# Worked Example: A Minibinder Against Isopentenyl-Diphosphate Delta-Isomerase

One tryptophan on the target's surface sits on a helix close to a group of acidic residues carried by neighboring strands, and a single lysine at the very end of the binder reaches both. The target is isopentenyl-diphosphate delta-isomerase from an Acidobacteriota bacterium, an enzyme that interconverts two five-carbon building blocks of isoprenoids. The binder is a minibinder of 82 residues. Nothing here was measured: the structures were predicted, and each binding effect was inferred from those models and how well their interfaces scored.

Target sequence: MSDSLILVDGDDREIGYARKEACHTGPGILHRAFSVVVVSGPTMLITRRSALKRTWPLYWSNACCSHPRPGESCAAAAARRLEEELDIRCELEFLYKFRYEADYDGAVGENELDWVFRGEYSGPVRPNAEEIADYRFVERRQLEREMRADPGRYTPWFRAIVLEHRLGRGEP

Starting binder sequence: MSDEEFLREVLKNSPDLREALRKLREEGKISEETLTAANAYLDRAEQGAISPQALKSFRVFLKRLKKAADKGEAFKPYEDLK

Backbone model:
Amino acid sequence: MSDSLILVDGDDREIGYARKEACHTGPGILHRAFSVVVVSGPTMLITRRSALKRTWPLYWSNACCSHPRPGESCAAAAARRLEEELDIRCELEFLYKFRYEADYDGAVGENELDWVFRGEYSGPVRPNAEEIADYRFVERRQLEREMRADPGRYTPWFRAIVLEHRLGRGEP
Amino acid sequence: MSDEEFLREVLKNSPDLREALRKLREEGKISEETLTAANAYLDRAEQGAISPQALKSFRVFLKRLKKAADKGEAFKPYEDLK
């Protein structure tokens, strides 16, 4: 039962657990998640989701995103997954939380209270080919322009992080 | 086989791969999204525009498709959501 997720209410209070599949079926059940943004000076690491992903395959997104396990803090989960997916070890700064919902195809979607972390890292990146199809470091303003020009190439939560929460505007 | 040898084989067999993928789609064994992804990889390979990371990902992707096809099963993406 390693696939249980932490259910939360609108105030991010833990209220139970449910299987990952149930949390993502249809409109989904609100659960705790995280997104990691990695920056290198004025650039941001973006990753292309593997073609093997059930949702948003080959879409561009932040460095990594996933879920804490029951009993695991979001900070610990973020560090663990960043290492597993990209072989990156760096200090992570919690920035903010936001709630979002997104429908992928009517059968599965997202309903998450998403913790956003930022890390600074300029070393080598070794992406897990089962998770990540490609990656780039892109200047913040250029990313914003590319995203506005072709928003359908980017995951909905990444668009929110960059465009709505203004992470790409002057922030490292 | 090296990633370079893999790429050469893919390019050599690209028309046959595209036809096989089209047939899998017609049979409902892969989704329209999966077909589009496979064709996008092939397009980039044929244009000489496939990065080393994308090539490794494509290799893993094709391995999974072939495994399902060899079993006569519909391809199922990873259950690991977001």

The tryptophan is target Trp157, and the acids are target Glu110, Glu112 and Asp114. Binder Lys82 packed against Trp157, Cys65, Glu110 and Glu112, formed salt bridges with Glu112 and Asp114, and hydrogen-bonded to Tyr100. Elsewhere, the binder's third helix ran along target residues 129 to 135, its second helix approached Leu58, and its C-terminal loop crossed Leu52, Arg54 and Lys20.

Each mutant below was built on the template, the best design so far, and compared with it. A replacement entered the template only if the mutant was predicted to be better.

## S57K

Ser57 lies on the binder's third helix, where its small side chain packed against target Ala133. The replacement put a long, positively charged lysine there.

Following S57K, the binder was predicted to bind the target much less tightly, and the template stayed as it was. The model gave no reliable placement for Lys57, so its new contacts are unknown. A likely reason is size: a long side chain is hard to fit where a small one lay against an alanine.

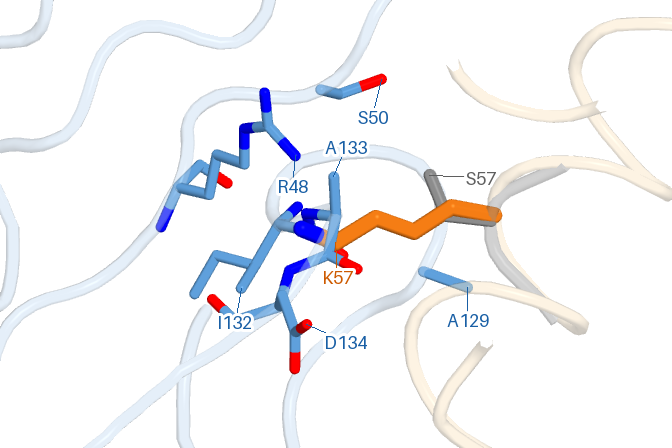
The S57K replacement laid onto the earlier design's pose, with the old side chain in gray, the new one in orange and target residues Arg48, Ser50, Ala129, Ile132, Ala133 and Asp134 in blue. Only one of the repeated predictions is pictured each time, with dashes for its possible hydrogen bonds; the description keeps to bonds found in a majority of the models.

## E33M/K82D

Two replacements were made together. Glu33, on the second helix, made only marginal contact with target Tyr104. Lys82 made the packing, hydrogen bond and salt bridges described above. The mutant carried methionine at 33 and aspartate at 82.

E33M/K82D was a predicted loss for binding, and the template was kept. Neither new side chain was placed with confidence. Aspartate would bring negative charge toward target acids, which probably did not help, but the pair cannot show how the loss was shared.

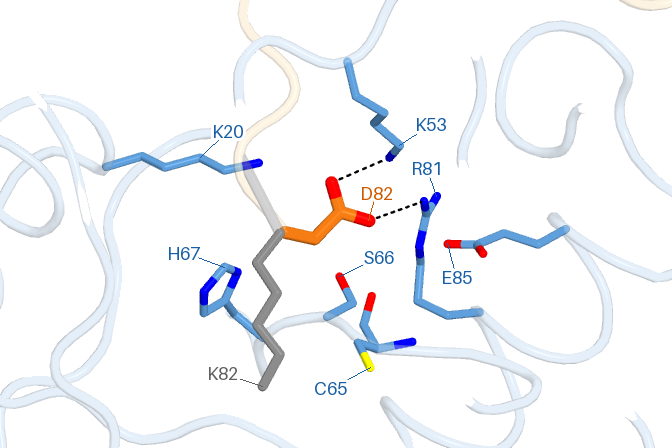
The K82D replacement, shown with target residues Lys20, Lys53, Cys65, Ser66, His67, Arg81 and Glu85.

## F61Q

Phe61, on the third helix, packed against target Ala51 and Leu52. The replacement exchanged its aromatic ring for the polar side chain of glutamine.

The predicted outcome of F61Q was a strongly destabilized complex, so Phe61 remained in the template. The position of Gln61 could not be trusted in the model. The loss is consistent with removing a large nonpolar surface from a nonpolar patch of the target.

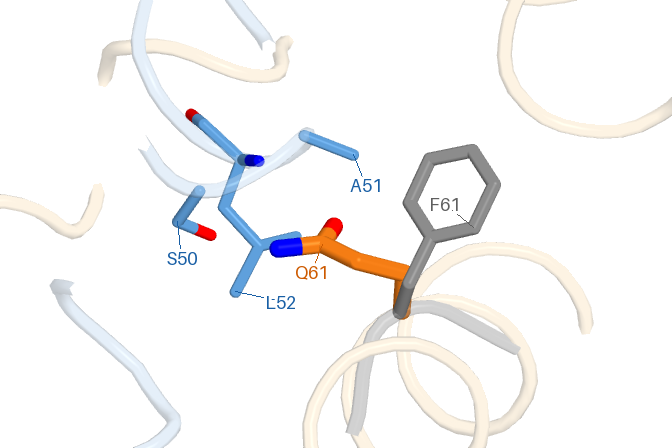
The F61Q replacement laid onto the earlier design's pose, beside target residues Ser50, Ala51 and Leu52.

## Q53E

Gln53, near the start of the third helix, packed against target Pro127, Asp134 and Tyr135, and its side chain hydrogen-bonded to the backbone of Ile132. Glutamate is nearly the same size but carries a negative charge.

For predicted binding to the target, Q53E was severely harmful, and the template did not change. No dependable contacts could be read for Glu53. Because size hardly changed, charge is the likelier cause: the new acid would lie near target Asp134.

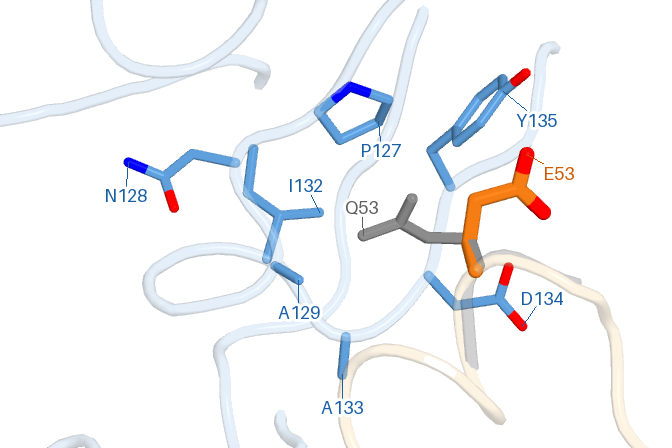
The Q53E replacement laid onto the earlier design's pose, with target residues Pro127, Asn128, Ala129, Ile132, Ala133, Asp134 and Tyr135.

## Q53D/L81I

This mutant again placed an acid at position 53, now the shorter aspartate, and also replaced Leu81 with isoleucine. Leu81, in the C-terminal loop, packed against target His24 and Arg54, while its backbone hydrogen-bonded to Lys20.

The Q53D/L81I variant was predicted to bind the target far worse, and neither replacement was carried forward. Both new side chains lacked a trustworthy placement. An acid near Asp134 may again have contributed, but the effect of L81I was not isolated.

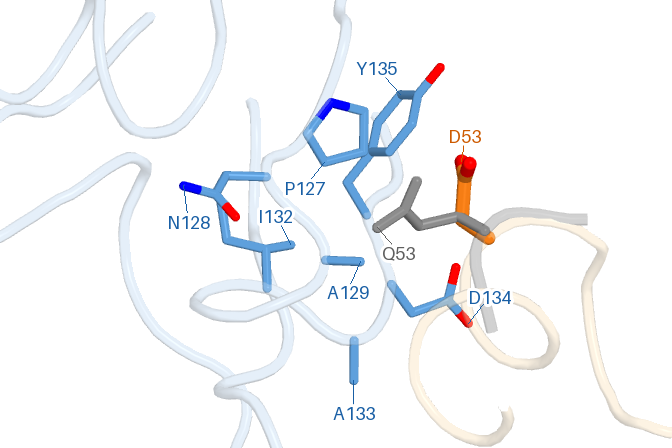
The Q53D replacement, with target residues Pro127, Asn128, Ala129, Ile132, Ala133, Asp134 and Tyr135.

## E33W

Here Glu33, with its slight contact to target Tyr104, was replaced on its own by tryptophan, which is large, aromatic and uncharged.

Following E33W, the binder was predicted to bind the target less tightly, and Glu33 was retained. The model did not settle on a convincing position for Trp33. The old contact was too slight to explain the loss firmly, though bulk and the missing charge are both plausible causes.

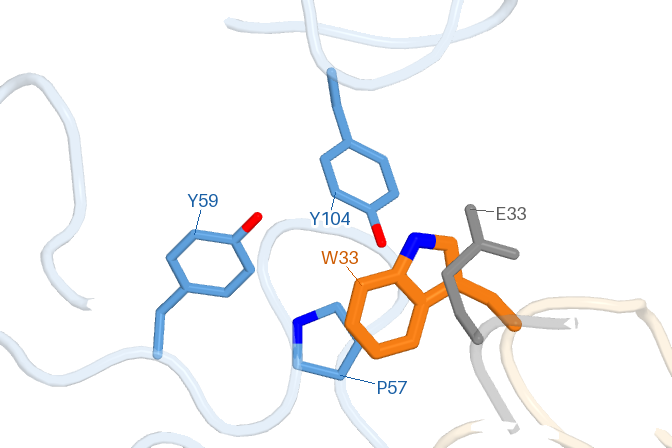
The E33W replacement, with target residues Pro57, Tyr59 and Tyr104.

## Q53D/K82F

Two positions met again in one mutant. Gln53, with its contacts to Pro127, Asp134, Tyr135 and the Ile132 backbone, became aspartate. Lys82, with its contacts to Trp157 and the target acids, became phenylalanine.

Q53D/K82F was a large predicted loss for binding, and the template stood. Neither new residue had a pose worth interpreting. Phenylalanine cannot form Lys82's salt bridges, but with an acid also introduced at 53, the loss cannot be assigned to either replacement.

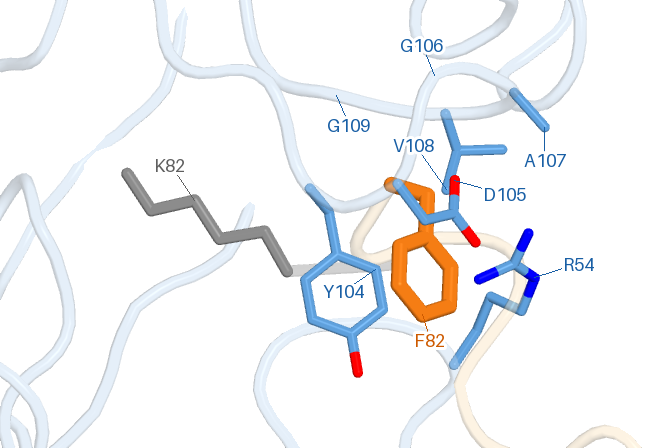
The K82F replacement laid onto the earlier design's pose, near target residues Arg54, Tyr104, Asp105, Gly106, Ala107, Val108 and Gly109.

## S57F

Position 57 was tested with phenylalanine, which is bulky like lysine but uncharged. The serine it replaced packed against target Ala133.

The predicted outcome of S57F was a heavily destabilized complex, and Ser57 stayed in the template. Phe57 could not be located with confidence. Since both a charged and an uncharged large residue did badly here, their shared bulk is the simplest explanation.

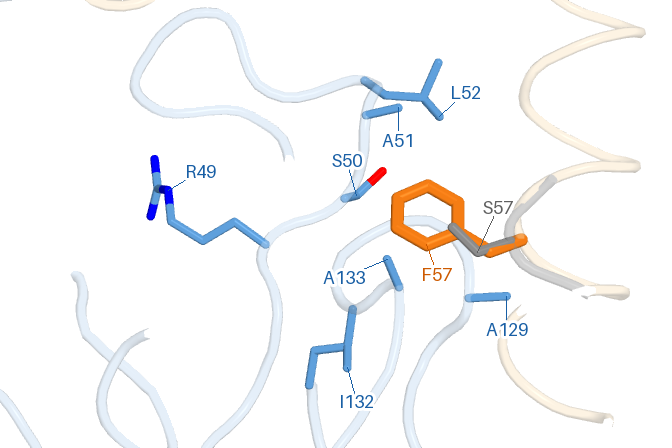
The S57F replacement laid onto the earlier design's pose, with target residues Arg49, Ser50, Ala51, Leu52, Ala129, Ile132 and Ala133.

## E33D

Aspartate at position 33 kept the negative charge of glutamate but shortened the side chain. The original Glu33 touched target Tyr104 only lightly.

For predicted binding to the target, E33D was harmful, and the template was unchanged. The contacts of Asp33 remained uncertain. Charge alone evidently did not preserve the prediction; the shorter reach toward Tyr104 may have mattered.

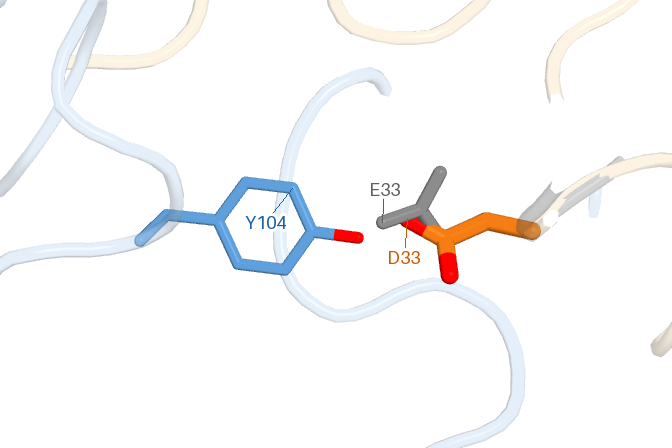
The E33D replacement laid onto the earlier design's pose, with target residue Tyr104.

## A54R

Ala54, on the third helix, met the target through its backbone, which hydrogen-bonded to the backbone of target Ala133. The replacement added the long, positively charged side chain of arginine.

The A54R variant was predicted to bind the target worse, and Ala54 was kept. The model offered no firm position for Arg54 of the binder. A likely reason is that a bulky side chain disturbed the close approach that backbone pairing requires.

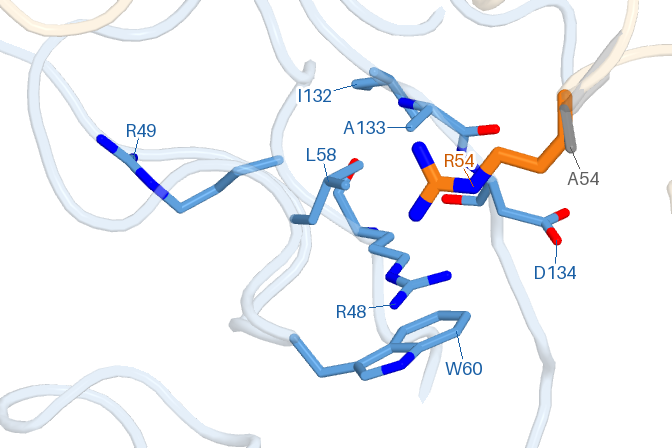
The A54R replacement laid onto the earlier design's pose, with target residues Arg48, Arg49, Leu58, Trp60, Ile132, Ala133 and Asp134.

## K82A

This mutant trimmed Lys82 alone to alanine, removing the side chain that packed near Trp157, hydrogen-bonded to Tyr100 and formed salt bridges with Glu112 and Asp114.

Following K82A, the binder was predicted to bind the target about as tightly as the template, which was left as it was. Ala82 made no lasting contact with the target. The lost contacts would suggest a penalty, and the model does not explain why none appeared.

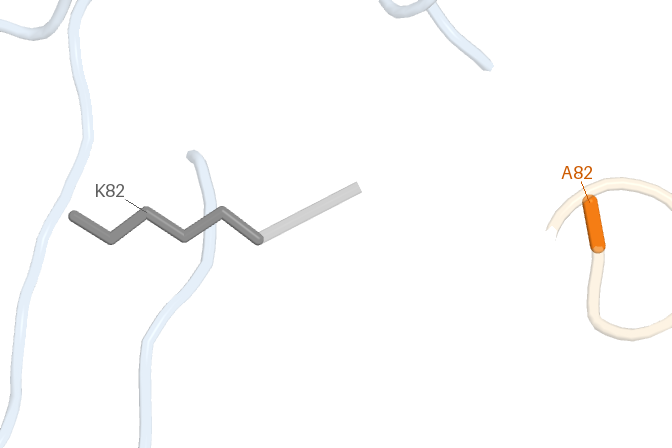
The K82A replacement, with the old binder laid onto the new pose and no target residue close enough to be drawn.

## Y41Q

Tyr41, on the second helix, packed against target Ala51 and Leu58. Glutamine replaced its aromatic ring with a smaller polar group.

Y41Q was predicted to be binding-neutral, so the template kept its tyrosine. Gln41 still packed against Leu58 but no longer against Ala51. The surviving contact with Leu58 may have been enough to offset the loss.

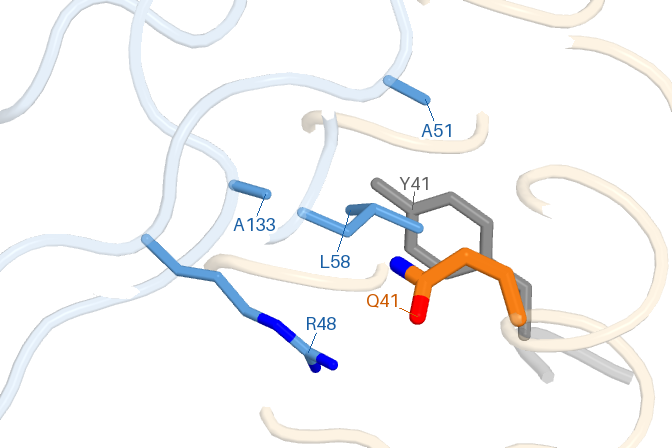
The Y41Q replacement, with target residues Arg48, Ala51, Leu58 and Ala133.

## Y41L

Leucine was then placed at position 41, where Tyr41 packed against Ala51 and Leu58. It is nonpolar, like much of the tyrosine, but has no ring.

The predicted outcome of Y41L was a complex essentially unchanged in stability, and the replacement was not adopted. Leu41 also kept Leu58 and lost Ala51. Elsewhere, binder Tyr78 gained a hydrogen bond to target Glu131, and binder Glu79 no longer lay close to the like-charged Glu21. As with glutamine, keeping Leu58 appears sufficient.

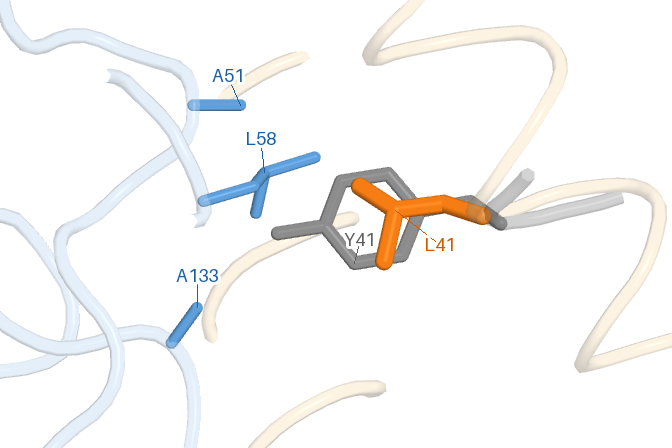
The Y41L replacement, with target residues Ala51, Leu58 and Ala133.

## L81Y

Leu81 packed against target His24 and Arg54 and used its backbone to hydrogen-bond to Lys20. This mutant replaced it with tyrosine alone.

For predicted binding to the target, L81Y was beneficial, and it entered the template. Tyr81 packed against Lys20, His24, Arg54, Thr55 and Val108, although the backbone hydrogen bond to Lys20 was gone. Lys82 also gained hydrogen bonds to Ser35 and, through its backbone, to Glu110. The broader aromatic surface, well suited to lying against basic residues, probably contributed.

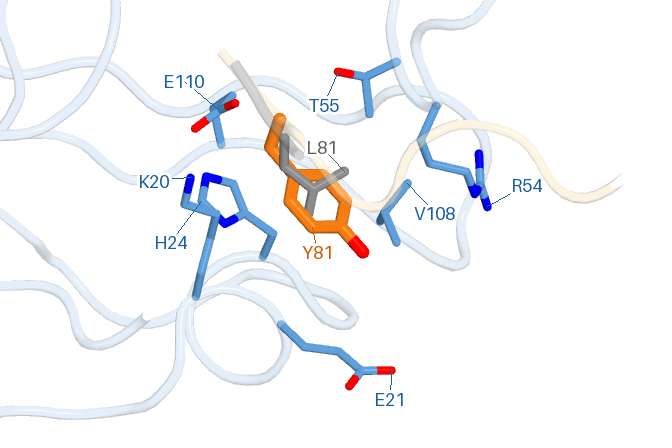
The L81Y replacement, with target residues Lys20, Glu21, His24, Arg54, Thr55, Val108 and Glu110.

## A37N

With Tyr81 in place, attention passed to Ala37 on the second helix, which only grazed target Ala51 and Leu58. Asparagine is larger and polar.

The A37N variant was predicted to bind the target far better, and it became the new template. Asn37 packed against Leu58, and the side chain of Ser57 gained a hydrogen bond to the backbone of Ala133. Greater size may explain the firmer packing, but these modest changes do not account for so large a gain.

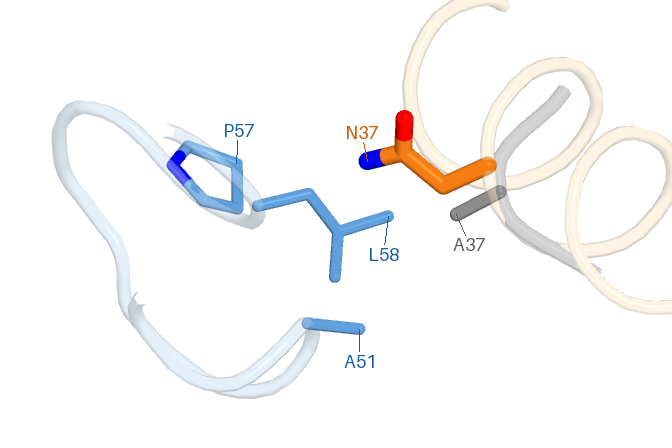
The A37N replacement, with target residues Ala51, Pro57 and Leu58.

## D16E/Y78T

Two replacements were combined. Asp16, on the first helix, had no steady contact with the target. Tyr78, in the C-terminal loop, paired with Leu52 backbone to backbone, packed against Leu52 and Glu130, and hydrogen-bonded to Glu130.

Following D16E/Y78T, the binder was predicted to bind the target more tightly, and both replacements were carried forward. Glu16 still made no steady contact. Thr78 kept the backbone pairing with Leu52 and added one with Arg54, but lost Glu130. The extra pairing may have helped, yet the two replacements were never separated.

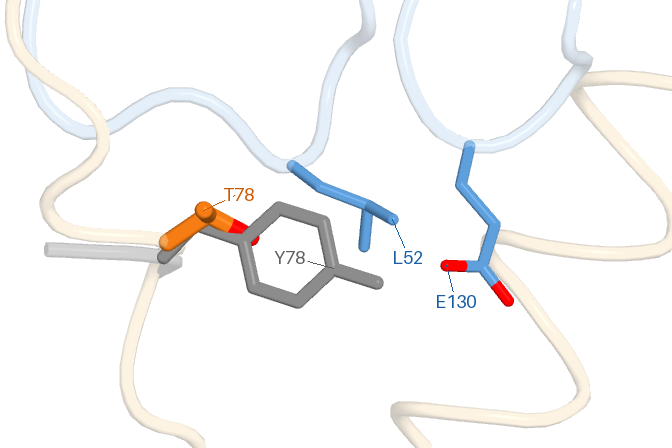
The Y78T replacement, with target residues Leu52 and Glu130.

## A45V

Ala45, on the second helix, had no steady contact with the target. Valine made it slightly larger and kept it nonpolar.

A45V was predicted to be binding-neutral, and the template remained unchanged. Val45 did not reach the target either, which fits the result. The one shift lay elsewhere, where Thr78 now packed against Leu52.

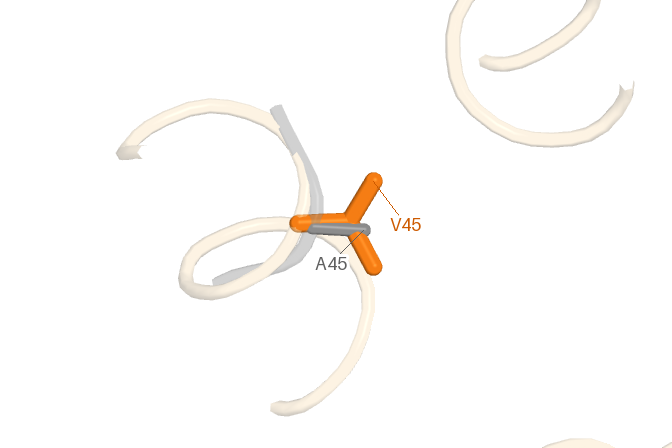
The A45V replacement, with no target residue close enough to be drawn.

## The Best Design

The best design was the template carrying A37N, L81Y and D16E/Y78T. It was predicted to bind far better than the starting binder, with a confidently modeled interface.

Final binder sequence: MSDEEFLREVLKNSPELREALRKLREEGKISEETLTNANAYLDRAEQGAISPQALKSFRVFLKRLKKAADKGEAFKPTEDYK

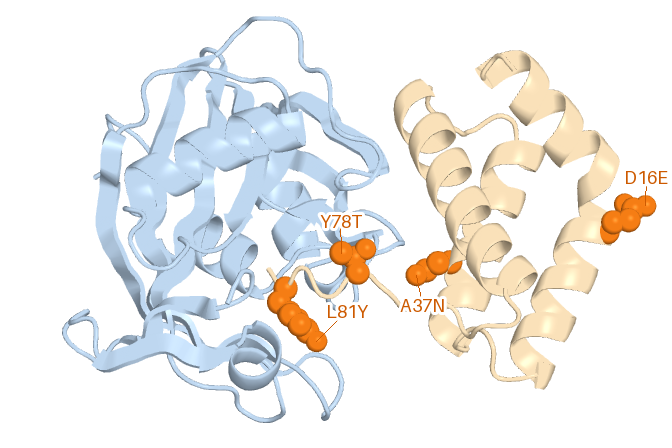
The whole final complex, with the target in pale blue, the binder in pale orange and the side chains that differ from the start as orange spheres.

## What This Target Wants from a Binder

Along target residues 127 to 135, the predictions favor a close, uncharged helix face. Position 53 should remain glutamine, whose side chain reaches the Ile132 backbone; glutamate alone was strongly disfavored, and both mutants with aspartate also fared badly. Position 57 should stay small, since lysine and phenylalanine both failed in the model. Position 54 is best left as alanine, with arginine avoided beside the backbone pairing to Ala133.

Around Ala51, Leu52 and Leu58, the predictions favor an aromatic residue at 61 rather than glutamine, and asparagine rather than alanine at 37. Position 41 is tolerant: tyrosine, glutamine and leucine all kept Leu58 and ranked alike. Glutamate is preferred at 33, where aspartate and tryptophan each lost ground; in the final model it packed against Pro57 and hydrogen-bonded to Tyr104.

In the C-terminal loop, tyrosine at 81 suits the basic neighborhood of Lys20, His24 and Arg54. Threonine at 78 is a reasonable choice, but its benefit was seen only alongside D16E. Lysine at 82 complements the target's acids, yet alanine ranked about equally before the later changes, so its contacts should not be assumed essential. Aspartate and phenylalanine there appeared only in losing combinations, which leaves their separate effects open.